# A nanobody against a bacterial Rieske domain protein

The surface that this nanobody (VHH) covered was a patch of β-strands and neighbouring loops on a bacterial Rieske domain-containing protein. It combined aliphatic and aromatic side chains with stretches of exposed backbone and some charged residues. All structures and outcomes here were computed, and none was confirmed by experiment.

Target sequence: MPDRFIKVACCDELQPGKMKRIDIDGRRILLANVAGVFYATADTCTHEEASLSAGSLKGELVKCPLHGSRFNVRTGEVLEEPAEENLKTYAVRIEGKDILIDLT

Starting nanobody: QVQLQESGGGLVQAGGSLRLSCAASGRTSSIIIMGWYRQAPGKEREFVATILNIGVTFYADSVKGRFTISRDNAKNTVYLQMNSLKPEDTAVYYCAALVPPRPGNLVITPSSKIYWGQGTQVTVSS

Folding the sequences together gives this model.
């Protein structure tokens, strides 16, 4: 049973509409609060490796600060060039007030 | 596999109060998050408030301090207490529930689904 959920944040650290970069196990992860729902993706824009958490979040859509590529943080789907590749997504579990992600 | 039934909407004067209820039925043990959204004519649907199954709550800035979300787990019902109502609060209010596709660990993935109620009208007159 590959339950590899690791605590990365607490629920009260991240308000709706906000994003946070998490550095864990050599990975950059974007954690977003979309209307009370937490989603996790890779933080590295697939075009030129800009940090997505430094961009903007509107609804489920994150906009890369470098060239404006957009991604859906729920699905990882790339929605707007110049990026052409989807983001990796991570499963999220809430235990107590802890936000956990599955790094696999 | 989850059905949501809203109630409690109506007409109220500015400064008044209303309490919305949303009863969930079906596979309710799988619900991770319940919440309220609203849509005024000609506007996009907007987030109002959510409550996680663990009791943590979140609010839109526009309603913070005036609205309170709560949940009765025994009845699978979520409530929205709306105080100090303003004409700008006029909208259809929708209940929503986030559910993973299968029972088990309550894990949010791209396959998790949001179920919606039919909506209840709230009208705030000046």
């Amino acid at each position: 049973m590959p339950d590899r959920f690791i605590k990365v944040a607490c629920c009260d650290e991240l308000q709706p509409g906000k994003m946070k970069r998490i550095d864990i196990d050599g990975r950059r992860i974007l954690l977003a609060n979309v209307a009370g729902v937490f989603y996790a993706t890779a933080d590295t824009c697939t075009h030129e490796e800009a940090s997505l958490s430094a961009g903007s979040l509107k609804g489920e859509l994150v906009k890369c600060p470098l060239h404006g590529s957009r991604f859906n943080v729920r699905t990882g789907e790339v929605l707007e060039e110049p990026a052409e590749e989807n983001l990796k997504t991570y499963a999220v579990r809430i235990e107590g007030k802890d936000i956990l992600i599955d790094l696999t | 596999q989850v059905q949501l039934q809203e109630s409690g909407g109506g007409l109220v004067q500015a400064g008044g109060s209303l309490r919305l209820s949303c009863a969930a039925s079906g596979r309710t043990s799988s619900i991770i998050i319940m919440g309220w959204y609203r849509q005024a004519p000609g506007k996009e649907r907007e987030f109002v408030a959510t409550i996680l199954n663990i009791g943590v709550t979140f609010y839109a800035d526009s309603v913070k301090g005036r609205f309170t979300i709560s949940r009765d787990n025994a009845k699978n019902t979520v409530y929205l207490q709306m105080n100090s109502l303003k004409p700008e609060d006029t909208a259809v209010y929708y209940c929503a529930a986030l559910v993973p596709p299968r029972p088990g660990n309550l894990v949010i993935t791209p396959s998790s689904k949001i179920y919606w109620g039919q909506g209840t009208q709230v009208t705030v007159s000046s």

Residues are numbered sequentially along each chain, not by an antibody scheme. At the start, the binder's framework met target Pro16 and Ala35, and its first binding loop, CDR1, met Val37. CDR2 spanned target residues including Cys11, Gly36, Phe38 and Ile94, while CDR3 ran alongside target Ala91 and Val92. Each trial mutated the best design so far, the incumbent, and was compared with it.

## 1. Ile54→Thr

Binder Ile54, in CDR2, rested against target Gly96. With threonine in its place, predicted affinity was far higher, and the variant became the incumbent. Thr54 touched target Ile94, Glu95 and Gly96 and hydrogen-bonded to the Gly96 backbone, while binder Val56 gained contact with target Cys11. A smaller, less hydrophobic side chain probably sat more comfortably against this turn of exposed backbone.

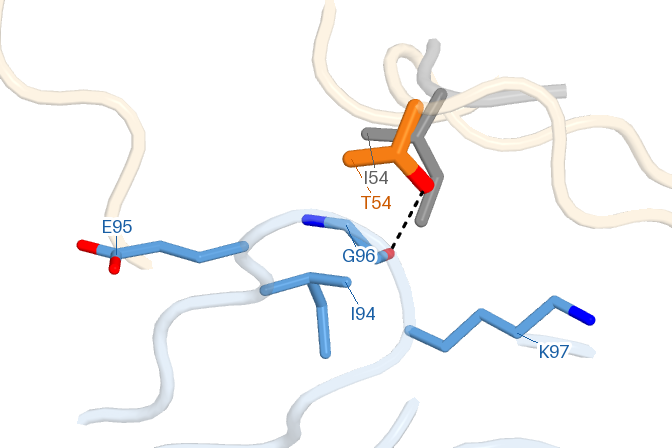
Ile54→Thr beside target Ile94 to Lys97, with the old side chain gray, the new one orange and target residues blue. These views use one predicted model apiece and draw its polar contacts as dashes; some don't hold up in repeat predictions, and the text doesn't count them.

## 2. Leu52→Tyr/Asn105→Asp

Leu52 in CDR2 touched target Ile94, whereas Asn105 in CDR3 had no lasting partner. Computed binding went up, and both mutations joined Thr54 in the incumbent.

Tyr52 kept the Ile94 contact, lay against target Gly36 and Phe38, and hydrogen-bonded to their backbones. In the framework, Phe47 gained contact with target Gly36, and Tyr37 stopped leaning on target Ala35. Since Asp105 made no steady contact, the likelier cause was tyrosine, whose ring can cover nonpolar surface while delivering a hydroxyl to backbone. This trial did not isolate it, however.

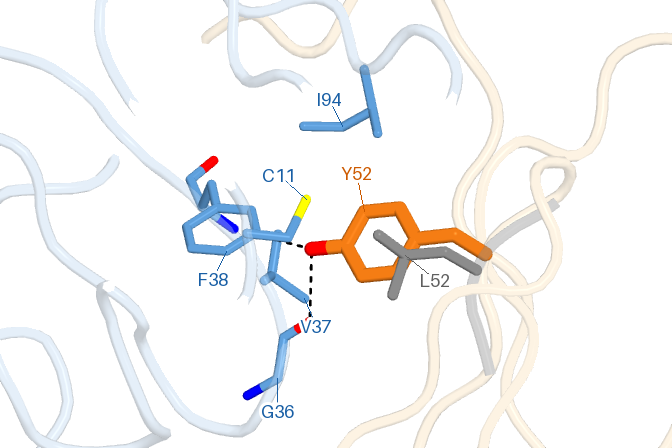
Leu52→Tyr with target Gly36, Phe38 and Ile94.

## 3. Leu98→Ser/Leu106→Trp

Both leucines belonged to CDR3: Leu98 touched target Val37, and Leu106 only grazed target Val92 and Arg93. The variant was predicted to bind far worse.

Ser98 had no stable contact, and Trp106 remained marginal. Binder Tyr37 lost a hydrogen bond to the target's Ala35 backbone, and Thr54 lost its close fit against Glu95 and Gly96. A gap left by serine, or the bulk of tryptophan, may have shifted the binder.

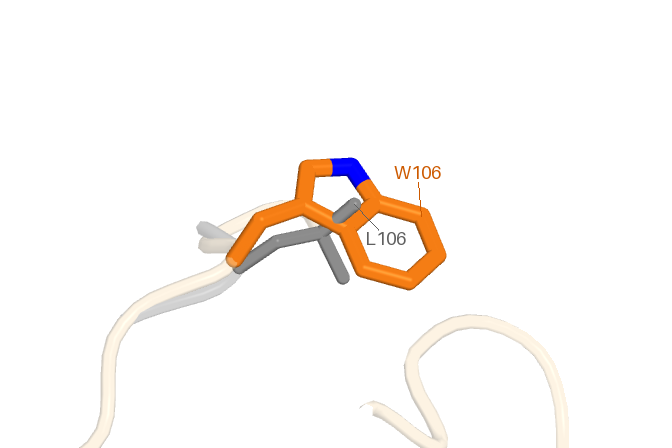
Leu106→Trp, with no target residue near enough to be drawn.

## 4. Ile108→Met

Ile108 in CDR3 nestled against target Val37 and Tyr39, and its backbone hydrogen-bonded to that of target Val92. Methionine lowered predicted affinity. The backbone bond survived, but the side chain now lay against Val92 and Ile94. Branched isoleucine apparently filled the space by Val37 and Tyr39 better than a longer, flexible chain.

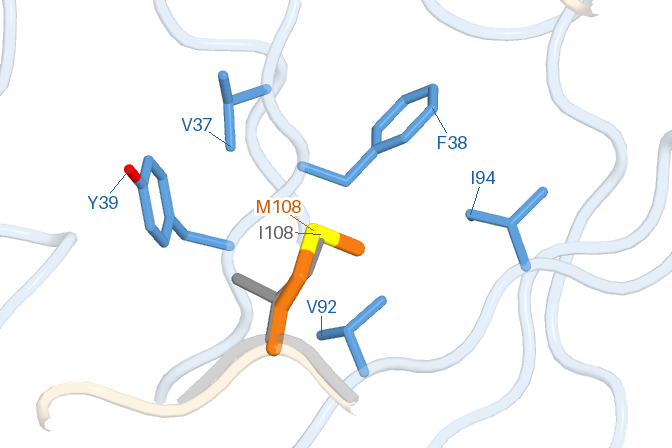
Ile108→Met among target Val37, Tyr39, Val92 and Ile94.

## 5. Val56→Leu

Val56 in CDR2 contacted target Cys11 and Lys97. Lengthening it to leucine was computed to be unfavorable. Leu56 retained only Cys11, and nearby binder Thr54 lost its contacts with target Glu95 and Gly96, including the hydrogen bond. The extra bulk may have pushed this part of CDR2 away from the target.

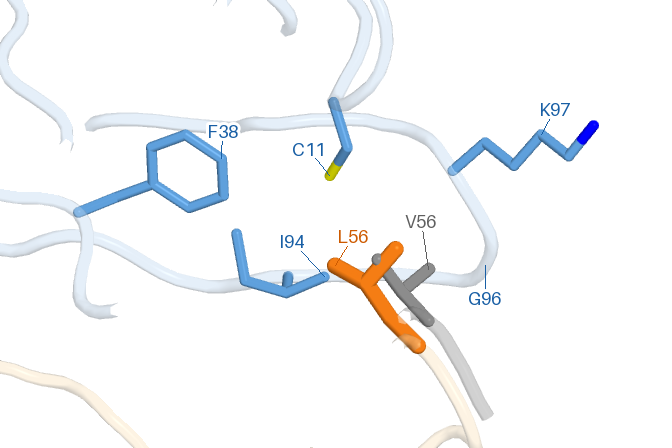
Val56→Leu near target Cys11, Gly96 and Lys97.

## 6. Tyr52→Thr/Val107→Ile

Binder Tyr52 bridged target Gly36, Phe38 and Ile94, while Val107 in CDR3 touched target Phe5 and Ala91. Computed binding went down.

Ile107 kept the same partners, but Thr52 made no steady contact. Binder Phe47 lost target Gly36 and Thr54 lost Ile94 and Glu95, although Tyr37 settled against Ala35. The likeliest explanation was that threonine could not reach as far as tyrosine.

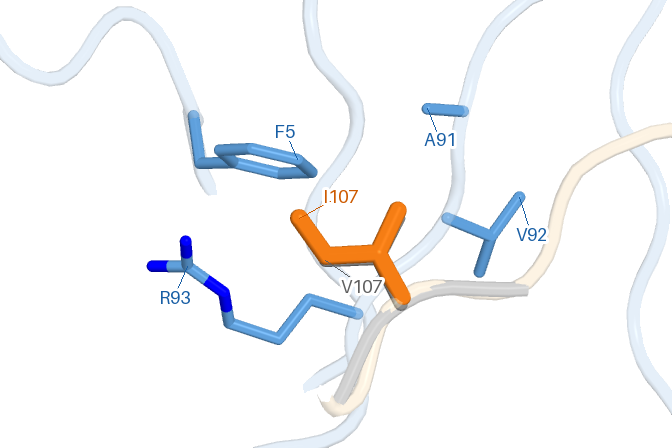
Val107→Ile beside target Phe5 and Ala91.

## 7. Val107→Thr

This mutation put a polar residue of similar shape where binder Val107 met target Phe5 and Ala91. Predicted affinity was essentially unchanged, and the incumbent stayed. Thr107 held Phe5 but lost Ala91, suggesting that the latter contact contributed little.

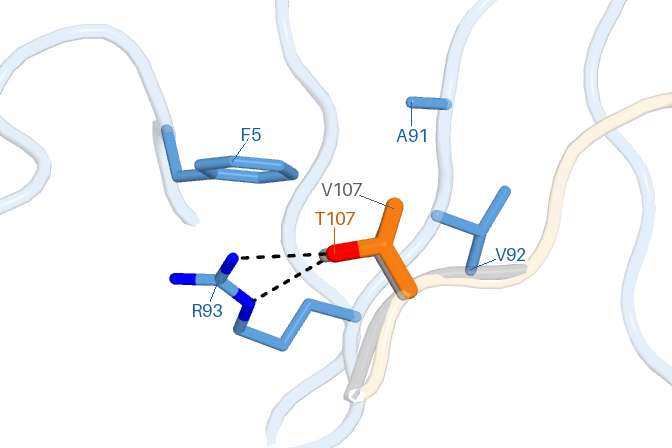
Val107→Thr next to target Phe5 and Ala91.

## 8. Thr54→Asp/Pro100→Gly

Binder Thr54 lay along target Ile94 to Gly96, and Pro100 in CDR3 had no regular contact. The double mutant was predicted to bind worse.

Asp54 kept the hydrogen bond and contact with Gly96 but lost Ile94 and Glu95. Gly100 found no partner, and binder Leu98 and Ile108 both lost target Val37. Aspartate's charge may have been unwelcome near Glu95, or glycine may have loosened CDR3. The trial could not separate these effects.

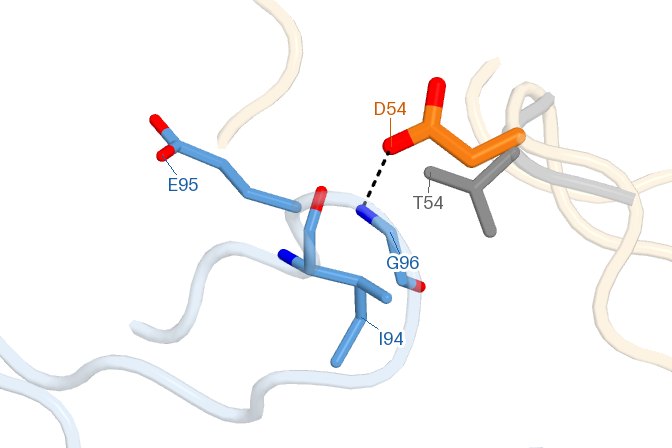
Thr54→Asp with target Ile94, Glu95 and Gly96.

## 9. Ile33→Asp/Phe58→Val

Ile33 in CDR1 touched target Val37, and Phe58 in CDR2 sat among target Cys11, Pro16, Gly36 and Phe38. Computed binding went down sharply. The variant could not be placed reliably on the target, so its contacts were unknown. A charge beside nonpolar Val37 and the removal of a well-surrounded aromatic ring were both plausible causes.

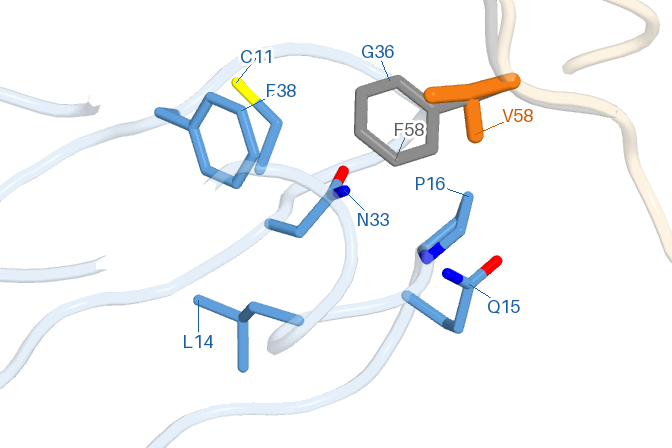
Phe58→Val, laid onto the incumbent's pose, among target Cys11, Pro16, Gly36 and Phe38.

## 10. Ile33→Leu/Leu106→Phe

Binder Ile33 leaned on target Val37, and Leu106 skimmed target Val92 and Arg93. The variant was predicted to bind about as well as the incumbent and was not adopted. Both new residues reproduced the old contacts, although binder Leu98 lost Val37. These positions seemed tolerant of hydrophobic exchanges.

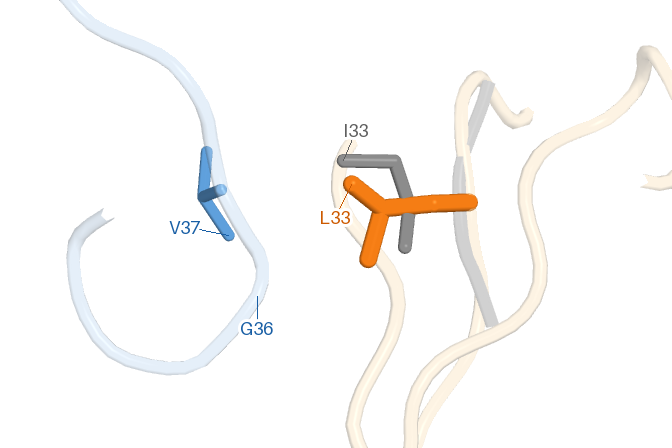
Ile33→Leu beside target Gly36 and Val37.

## 11. Thr54→Gly/Lys113→Pro

Binder Thr54 touched target Ile94 to Gly96 and bonded to the Gly96 backbone, while Lys113 in CDR3 had no steady partner. Computed binding held level, leaving the incumbent in place.

Neither new residue made a lasting contact, so the contacts did not explain why losing threonine cost so little. Unless proline compensated, avoiding bulk at position 54 may have mattered more than the hydrogen bond.

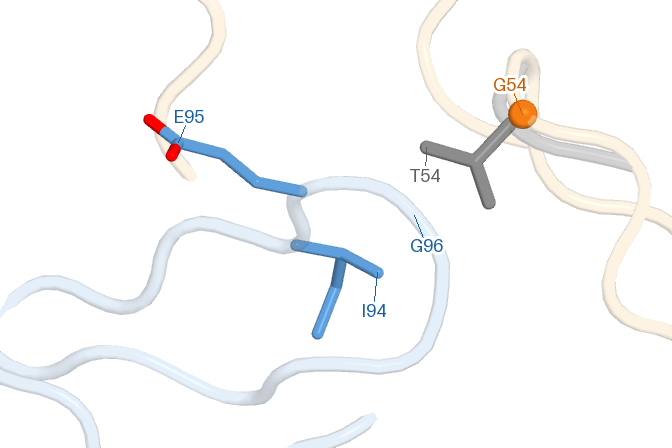
Thr54→Gly near target Ile94, Glu95 and Gly96.

## 12. Tyr52→Trp/Thr54→His

Both CDR2 residues were enlarged: Tyr52, which bonded to target Gly36 and Phe38, and Thr54, which bonded to target Gly96. Predicted affinity was far lower.

Trp52 still touched Phe38 and Ile94 but bonded only to Gly36, and His54 merely brushed Ile94. Binder Phe47 and Thr50 no longer pressed against Gly36, and Tyr37 exchanged its hydrogen bond to target Ala35 for simple contact. Together, the larger rings probably kept CDR2 and the framework from seating closely.

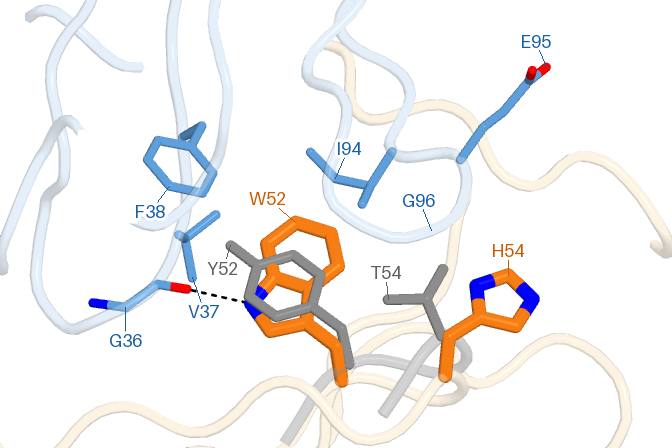
Tyr52→Trp/Thr54→His with target Gly36, Phe38, Ile94 and Gly96.

## 13. Tyr52→Asn

Here binder Tyr52, the link to target Gly36, Phe38 and Ile94, was changed alone. The mutation was computed to be unfavorable.

Asn52 only grazed Ile94. Binder Phe47 lost target Gly36, Tyr37 touched Ala35 without its hydrogen bond, and Val107 gained target Arg93. This result isolated the value of tyrosine: asparagine can also form hydrogen bonds, but presumably lacked the reach and nonpolar surface.

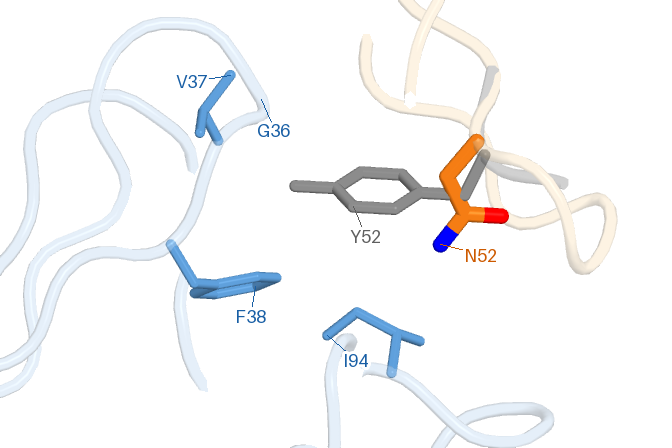
Tyr52→Asn near target Gly36, Phe38 and Ile94.

## 14. Thr50→Ser/Val107→Ile

Thr50 in CDR2 touched target Gly36 and hydrogen-bonded to its backbone, while binder Val107 met target Phe5 and Ala91. Predicted affinity hardly moved, and neither mutation was kept.

Ser50 made only glancing contact with Gly36, which binder Phe58 also lost. Ile107 kept Phe5 and traded Ala91 for Arg93. The Thr50 bond appeared dispensable, though compensation by Ile107 could not be excluded.

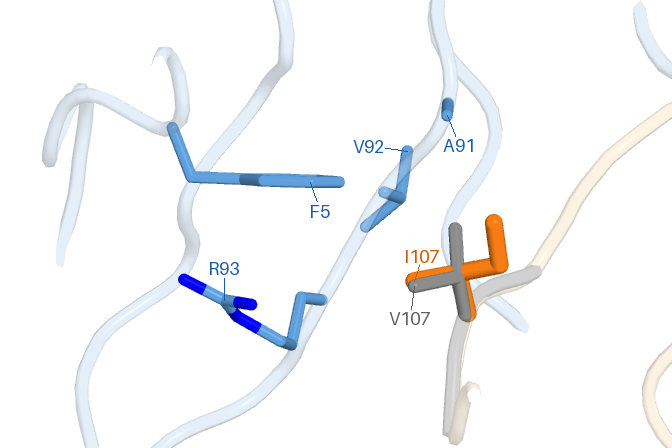
Val107→Ile with target Phe5, Ala91 and Arg93.

## 15. Thr54→Phe

An aromatic ring replaced binder Thr54 where it met target Ile94, Glu95 and Gly96. Computed binding went down. Phe54 touched the same residues without the hydrogen bond. Given the result with glycine, a bulky hydrophobic group beside polar backbone seemed a better explanation than the missing bond alone.

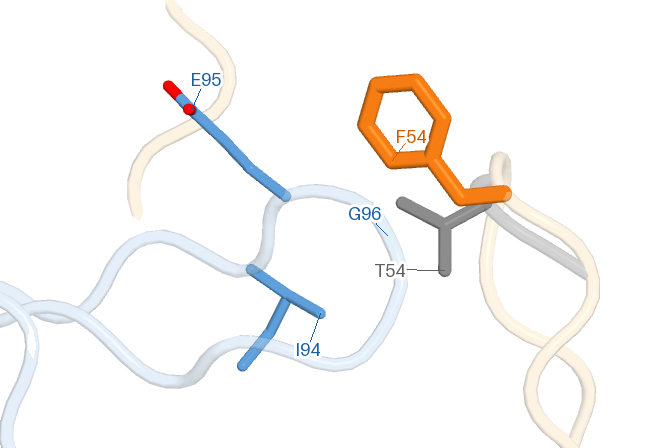
Thr54→Phe beside target Ile94, Glu95 and Gly96.

## 16. Tyr52→Leu/Pro110→Ala

Binder Tyr52, bonded to target Gly36 and Phe38, reverted to leucine, and alanine replaced CDR3's Pro110, which rested on target Thr75 and Thr89. This pair was predicted to bind worse.

Leu52 contacted only target Ile94, and Ala110 scarcely reached Arg74 and Thr75. Binder Phe47 lost target Gly36, while Tyr37 and Val107 gained contact with target Ala35 and Arg93, respectively. Losing tyrosine could have accounted for the decline, so the contribution of proline remained uncertain.

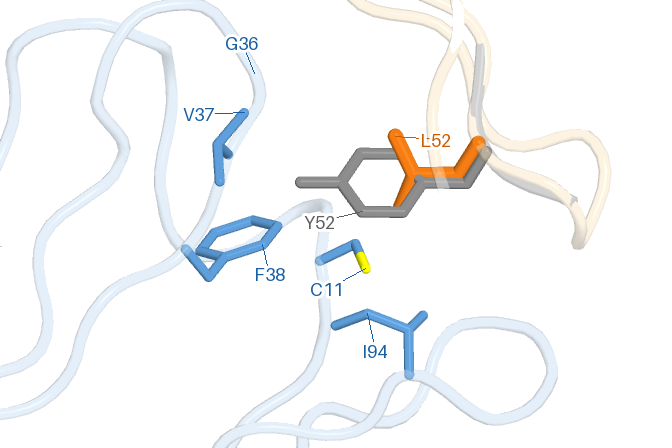
Tyr52→Leu among target Gly36, Phe38 and Ile94.

## 17. Val107→Trp

Binder Val107, next to target Phe5 and Ala91, was given a much larger side chain. Computed binding stayed about the same, as did the choice of incumbent. Trp107 kept both partners and added target Arg93, while binder Ile108 lost target Val37. The position was probably open enough to accept bulk without rewarding it.

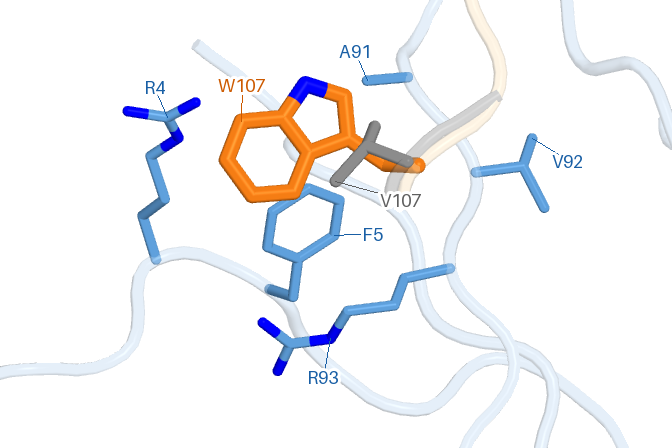
Val107→Trp near target Arg4, Phe5, Ala91 and Arg93.

## 18. Ile33→Val

Binder Ile33, in contact with target Val37, was shortened by one carbon. There was no appreciable change in predicted affinity, and the mutation was not kept. Val33 only skimmed target Gly36 and Val37, and binder Leu98 and Ile108 lost Val37 too. Close contact with that residue was apparently not essential.

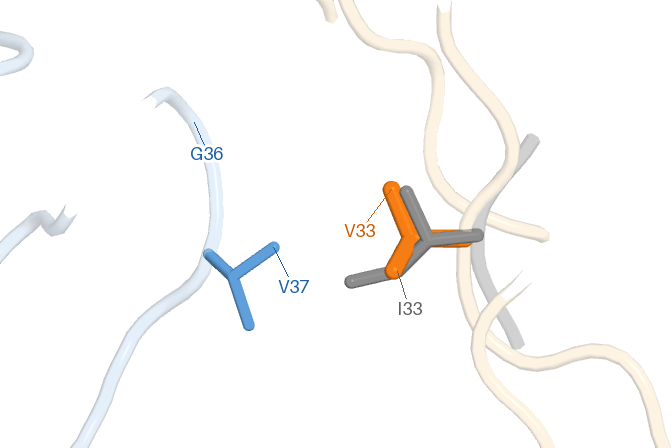
Ile33→Val next to target Gly36 and Val37.

## The best design and what the target wants

The best design carried Leu52→Tyr/Thr54 in CDR2 and Asp105 in CDR3, the latter two from Ile54→Thr and Asn105→Asp. It was predicted to bind far better than the start, with a confidently modelled interface.

Final nanobody: QVQLQESGGGLVQAGGSLRLSCAASGRTSSIIIMGWYRQAPGKEREFVATIYNTGVTFYADSVKGRFTISRDNAKNTVYLQMNSLKPEDTAVYYCAALVPPRPGDLVITPSSKIYWGQGTQVTVSS

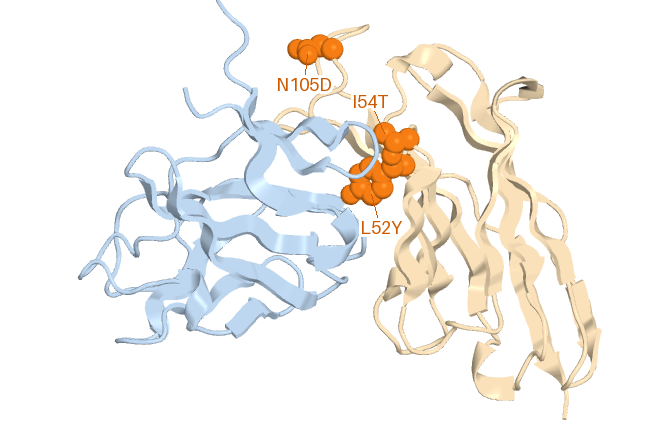
The final complex, with the target pale blue, the binder pale orange and side chains that differ from the start as orange spheres.

The clearest preferences lay in the binder's CDR2. The predictions favored tyrosine at 52, able to touch target Ile94 while bonding to the backbones of Gly36 and Phe38. At binder position 54 they favored a small, uncharged residue such as threonine, and at 56, valine over leucine. In CDR3 they favored isoleucine over methionine at 108, beside target Tyr39 and with its backbone paired to Val92.

Keeping binder Phe58, Leu98, Pro110 and a hydrophobic residue at 33 was also consistent with the predictions, although the evidence against losing them came only from paired mutations. Positions 50 and 106 tolerated modest exchanges, and 107 accepted polar or large residues without gain. Above all, the predictions favored avoiding extra bulk at 54 and 56, and any replacement at 52 that gave up tyrosine's hydrogen bonds to the target backbone.